# Fitting a minibinder to adenylate kinase isoenzyme 6 homolog

The starting design is a 64-residue minibinder against a eukaryotic adenylate kinase isoenzyme 6 homolog.

Target: MYYCLTQKMASTRGPNILITGTPGTGKSTLGNELAEKCNLTYVSVGELAKANSLFDGWDEDYGCPILDEDQVIDELEEQMQQKNGTIVEYHTCEFFPERWFDAVIVLRTDNTILYDRLQSRGYCGKKLEDNIQCEIFQTILEEARESYKPEIVQELASNTPDDMENNLNKIATWVEQWRLTN

Starting design: MKLTKKEELILLSKIKRVLYKIINDPKVDEDIKEESRELYAAIDIAFNDDFDEKEYLRKHRRIQ

A model of the two together, with the target as the first chain:
């Protein structure tokens, strides 16, 4: 049984993708499944920060650590420059260098579905209310459109398992085309 | 008919977003903007709510 090494070498590059959106929109599920489907590397900024102690304080209202954005950039810079295909997942998007990403995916979830998801995760009080209002105001979508060129920003619905499958297929097709031309 | 807490939050937040867009549209007459600011503030008072999109973004460095 024979195989062509030149085809194997030609498939080592991949696009860098930001997956963003309000907490509860399914970013980590999409990111993990896309990474597996397209042979890309998945990075959760939240998990990266925990593993490397990339914190700059504590938020008393939410009861959680505050991200050190400069340290996150320092931690990922070399990997993002290699263009071996990295999916970065986080609920904001503005602080990343624009040059890192070939595509920015903004996930959107219907207000009632998002409310139920966040409540089932134990969100309550101000944390629940702020995140629902964030999605209703389209805060992350508007920030992405202000921070990145419009041709790389994609707004995708993330309400159902069918949406997940459709999103995976759409993005995977785009990754294949990207690899053919890069 | 009584709205649930969930339904009330979502409805009033949607109304606030519409009012916010009106308030910040330079093409809208100032008298309409002033009425919209008054309605926005009234909803905040009824809700005991202080959500601010710009403040949310500044504070969004939280790891959730």

The binder's first helix lies across target Tyr115, Ile136 and Phe137. A connecting loop and the third helix cover the surface around target Cys134 and Thr139, while the tail reaches the strand containing target Pro65. All structures and binding changes here come from computation, with nothing measured in the lab.

Each round mutates the working design, the best so far, beginning with this one.

## Around the interface

Round 1. Binder His60 rests against target His91, with a backbone hydrogen bond. What does His60→Tyr do to predicted binding?

Prediction: Very little, so His60 stays. Tyrosine keeps the hydrogen bond and meets target Tyr62, but contacts lost elsewhere in the tail may offset that gain.

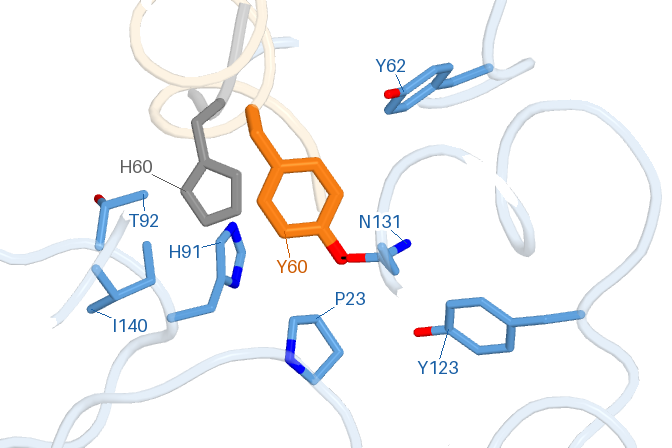
His60→Tyr near target Tyr62 and His91, with the old side chain gray, the new one orange and target residues blue. Only one of the repeated predictions is pictured each time, with dashes for its possible hydrogen bonds; the text goes by what most predictions agree on, which may be fewer bonds.

Round 2. In the connecting loop, binder Phe51 sits against target Asp130, Gln133, Cys134 and Phe137. Does Phe51→Tyr strengthen modelled binding?

Prediction: No, it roughly matches the working design, which keeps Phe51. Tyrosine trades the contact with target Asp130 for a hydrogen bond to Thr139, apparently an even exchange.

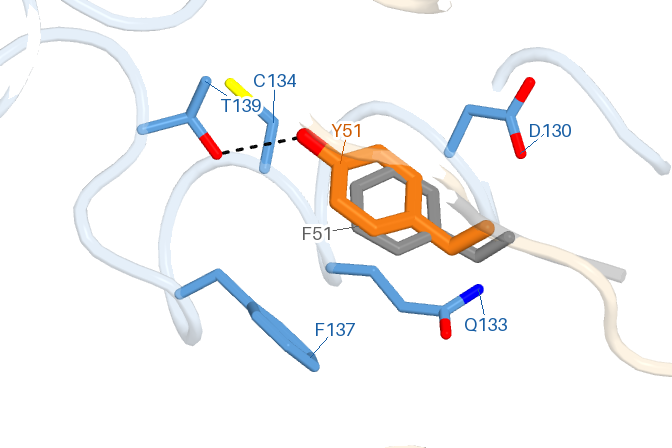
Phe51→Tyr beside target Asp130, Phe137 and Thr139.

Round 3. Ser13, in the binder's first helix, touches target Ile136. Can Ser13→Val improve expected affinity?

Prediction: No, affinity is steady, and Ser13 stays. Valine also reaches target Gln133 and Phe137, so a small branched side chain seems to fit without helping.

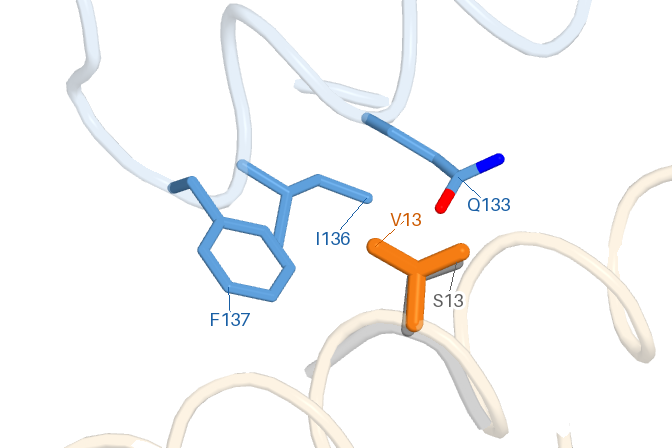
Ser13→Val facing target Gln133, Ile136 and Phe137.

Round 4. Glu53, in the binder's third helix, hydrogen-bonds to target Thr139 and lies near target Glu142. If we introduce Glu53→Pro, does computed binding go down?

Prediction: No, it rises sharply, and Pro53 enters the working design. Proline nestles against target Phe137 and Thr139, and binder Tyr40 also meets Phe137. Relief of repulsion between the glutamates probably helps, as may a stiffer backbone.

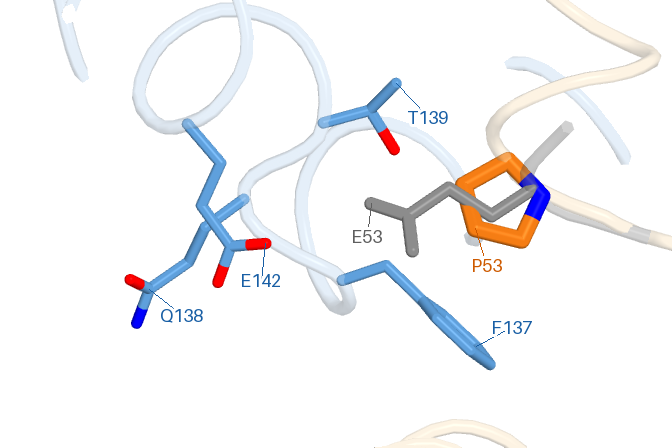
Glu53→Pro near target Phe137, Thr139 and Glu142.

## The connecting loop, third helix and tail

Round 5. Binder Phe51 spans target Asp130, Gln133, Cys134 and Phe137. What consequence does Phe51→Val have for predicted binding?

Prediction: It becomes much weaker, so Phe51 stays. Valine only grazes target Lys126 and is probably too short to fill the space the ring leaves.

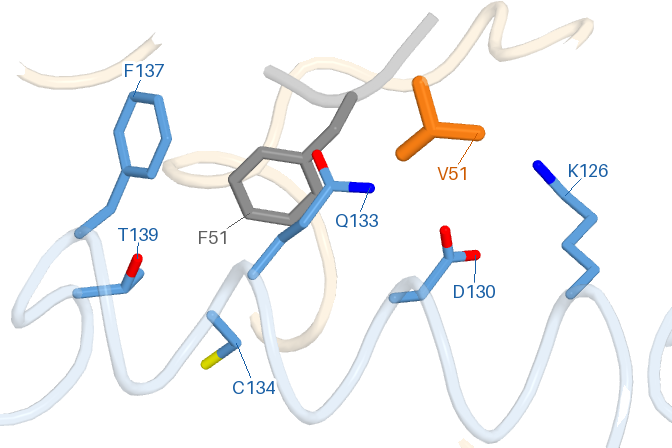
Phe51→Val with target Lys126, Cys134 and Phe137.

Round 6. Leu57, in the binder's third helix, leans on target Thr139 and Glu143. Does Leu57→Lys bring stronger modelled binding?

Prediction: No, binding weakens, and Leu57 remains. Lysine forms a salt bridge with target Glu146 but leaves Glu143, and binder Pro53 and Tyr56 lose some packing. The charge pair seems a poor substitute for leucine's nonpolar fit.

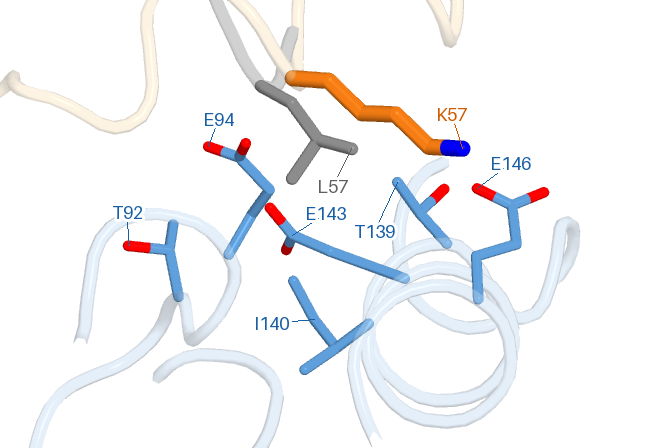
Leu57→Lys near target Thr139, Glu143 and Glu146.

Round 7. Asp50, in the binder's connecting loop, forms a salt bridge with target Lys126. Would Asp50→Pro improve expected affinity?

Prediction: Yes, affinity improves, and Pro50 is carried forward. A backbone hydrogen bond to target Lys126 replaces the bridge, and binder Asp49 no longer sits near the like charge of target Asp130. Proline may hold the loop in a more suitable shape.

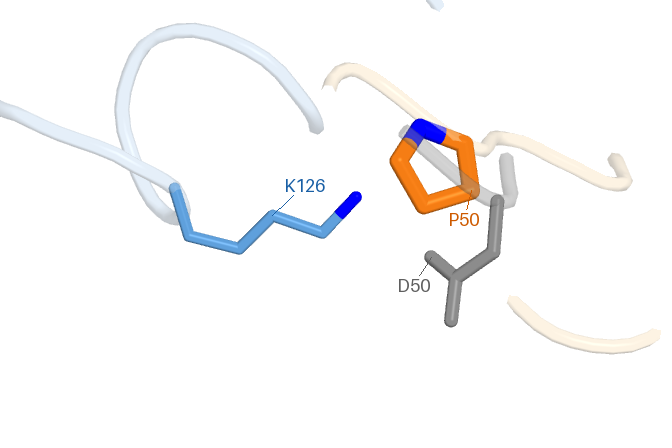
Asp50→Pro beside target Lys126.

Round 8. The binder's terminal Gln64 now touches target Lys127 and hydrogen-bonds to target Asn131. With Gln64→Met, does computed binding drop?

Prediction: No, it holds steady, and Gln64 stays. Methionine moves to target Gly46, Ala49 and Phe55, while binder Ile63 loses its contact with Phe55 and its backbone bond to target Pro65. These changes may cancel.

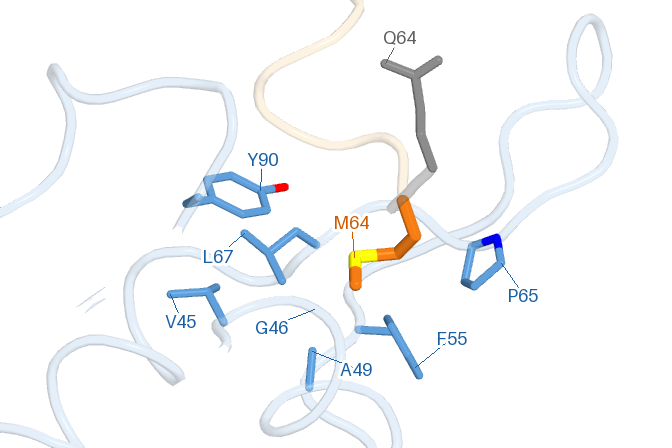
Gln64→Met with target Gly46, Ala49 and Phe55.

Round 9. Tyr56, in the binder's third helix, contacts target Asp130, Asn131 and Cys134, hydrogen-bonding to Asn131. How does Tyr56→Leu affect predicted binding?

Prediction: It weakens greatly, so Tyr56 remains. Leucine reaches only target Cys134, and binder Phe51 and Pro53 lose contacts too. The ring appears to support the packing around it.

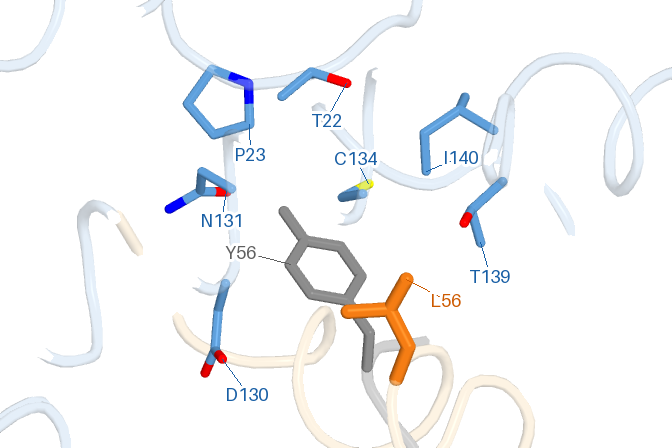
Tyr56→Leu facing target Asp130, Asn131 and Cys134.

Round 10. Binder Tyr56 has an acidic partner in that patch, target Asp130. Does Tyr56→Lys give stronger modelled binding than the working design?

Prediction: No, binding is far weaker, and Tyr56 is kept. Lysine forms a salt bridge with target Asp130 but leaves Asn131 and Cys134 and approaches the target's positive Lys126. Charge pairing apparently cannot replace the ring's broad surface.

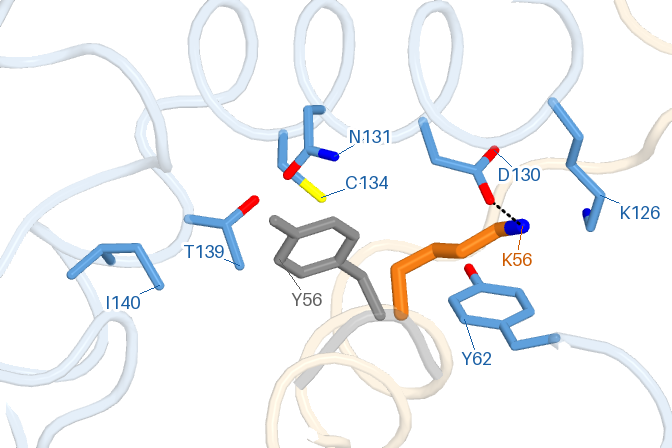
Tyr56→Lys near target Lys126, Asp130 and Asn131.

Round 11. Asp49, in the binder's connecting loop, has a backbone hydrogen bond with target Gln133. Might Asp49→Leu improve expected affinity?

Prediction: Yes, it improves, and Leu49 joins the working design. Leucine gives up that bond and lies against target Glu129. It probably helps by adding packing and removing a negative charge beside an acidic surface.

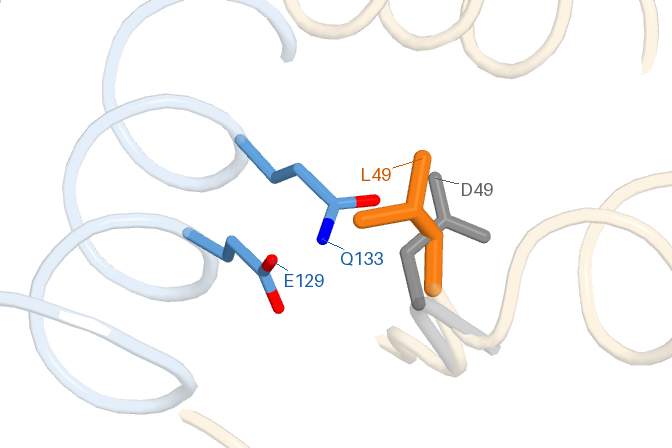
Asp49→Leu beside target Glu129 and Gln133.

## The first helix

Round 12. Binder Ser13 now touches target Gln133 and Ile136. If we make Ser13→Leu, does computed binding go down?

Prediction: Yes, it drops steeply, so Ser13 stays. Leucine adds target Ile132, but binder Leu9 loses target Glu129 and Ile132, and binder Ile10 loses target Ile136. Since valine is tolerated earlier, leucine's greater bulk likely disturbs how the helix sits.

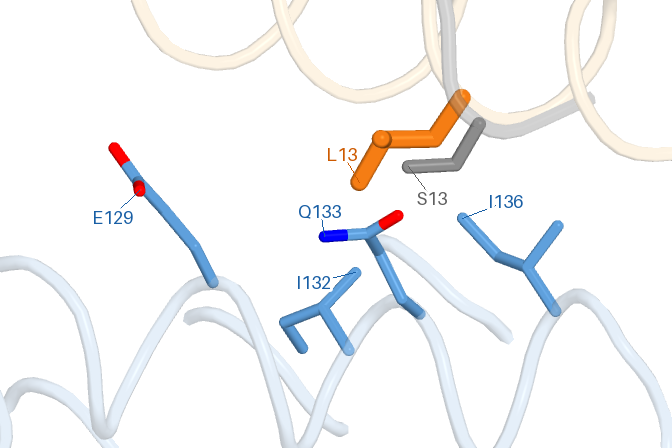
Ser13→Leu facing target Ile132, Gln133 and Ile136.

Round 13. Binder Arg17 lies along target Phe137 and Gln138. What effect does Arg17→Tyr have on predicted binding?

Prediction: Essentially none, and Arg17 remains. Tyrosine adds contact with target Ile136 and a hydrogen bond to Gln138, perhaps offset by binder Ile10 parting from Ile136.

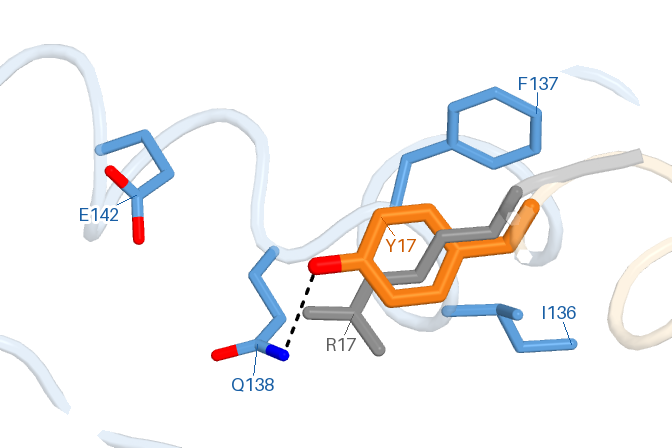
Arg17→Tyr near target Ile136, Phe137 and Gln138.

## The central patch and its flanks

Round 14. Binder Phe51 still covers target Asp130, Gln133, Cys134 and Phe137. With its neighbours now changed, does Phe51→Tyr strengthen modelled binding?

Prediction: No, it again matches the working design, so Phe51 stays. Tyrosine keeps those contacts and hydrogen-bonds to target Thr139, which may only repay the cost of taking its hydroxyl out of water.

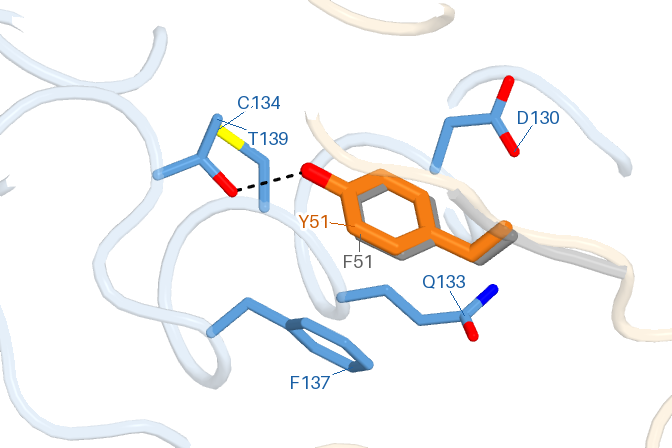
Phe51→Tyr with target Gln133, Cys134, Phe137 and Thr139.

Round 15. At the tail's tip, binder Gln64 now only brushes target His91 and Lys127. Could Gln64→Leu raise expected affinity?

Prediction: No, affinity is steady, and Gln64 is kept. Leucine makes only glancing contact with target Tyr62 and Cys64, suggesting that this position contributes little.

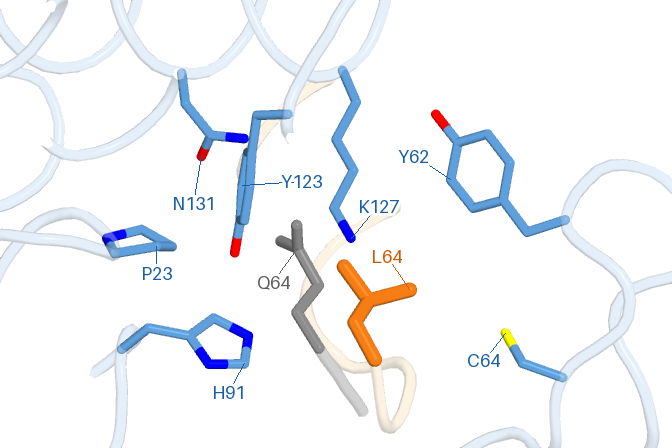
Gln64→Leu near target Tyr62, Cys64, His91 and Lys127.

Round 16. Binder Tyr56 rests on target Asp130, Asn131 and Cys134, with its hydrogen bond to Asn131. Does computed binding fall with Tyr56→Phe?

Prediction: No, it holds, and the working design keeps Tyr56. Phenylalanine loses target Asn131 but retains Asp130 and Cys134. Set beside leucine and lysine, this suggests that the ring matters much more than the hydroxyl.

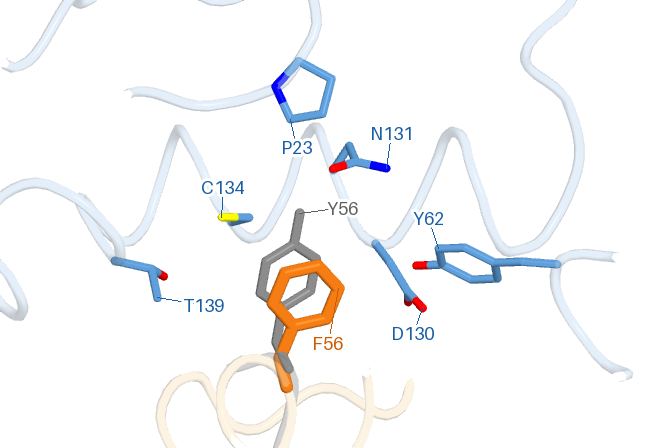
Tyr56→Phe facing target Asp130, Asn131 and Cys134.

Round 17. Lys14, in the binder's first helix, touches target Ile136. What does Lys14→Arg mean for predicted binding?

Prediction: It is about unchanged, so Lys14 stays. Arginine touches the same residue, and either long, positive side chain seems to serve.

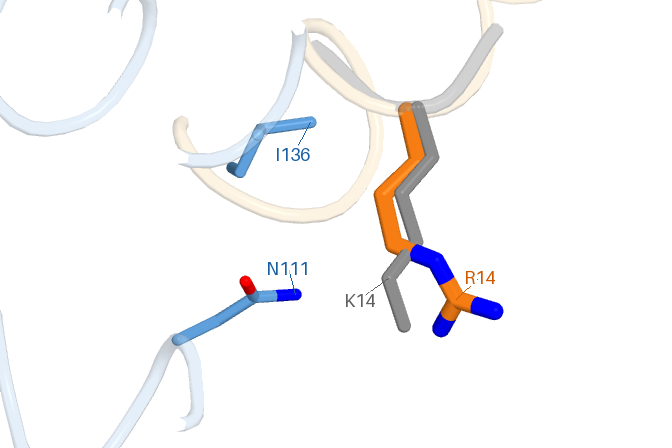
Lys14→Arg beside target Asn111 and Ile136.

## The whole interface

The best design carries Asp49→Leu, Asp50→Pro and Glu53→Pro. It is predicted to bind far better than the start, with a confidently modelled interface.

Final design: MKLTKKEELILLSKIKRVLYKIINDPKVDEDIKEESRELYAAIDIAFNLPFDPKEYLRKHRRIQ

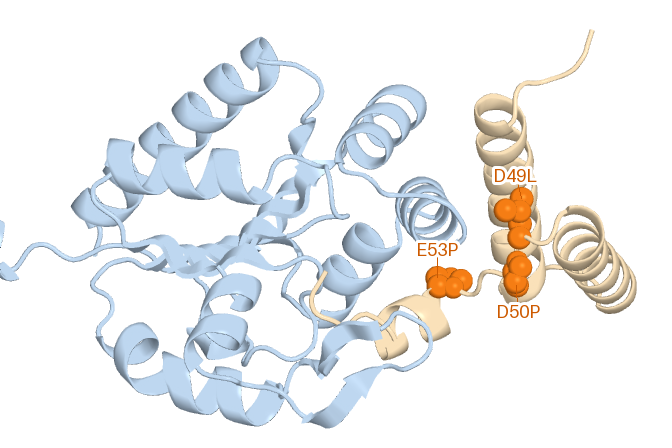
The final complex, with the target pale blue, the binder pale orange and side chains that differ from the start as orange spheres.

The predictions favor aromatic rings at binder positions 51 and 56, against the target helix running through Asp130 and Cys134. Phenylalanine or tyrosine serves at either. Around them, they favor leucine at 49 and proline at 50 and 53 over acidic residues, and leucine over lysine at 57.

In the model, binder Leu9 and Ile10 provide nonpolar packing along the first helix, where position 13 suits a small residue such as serine or valine. Binder Ile63 holds the tail against target Pro65, while positions 14, 17, 60 and 64 tolerate the substitutions tried without gain.

The predictions argue against losing either aromatic ring, crowding position 13, placing negative charge near the target's acidic residues, or trading close packing for a salt bridge.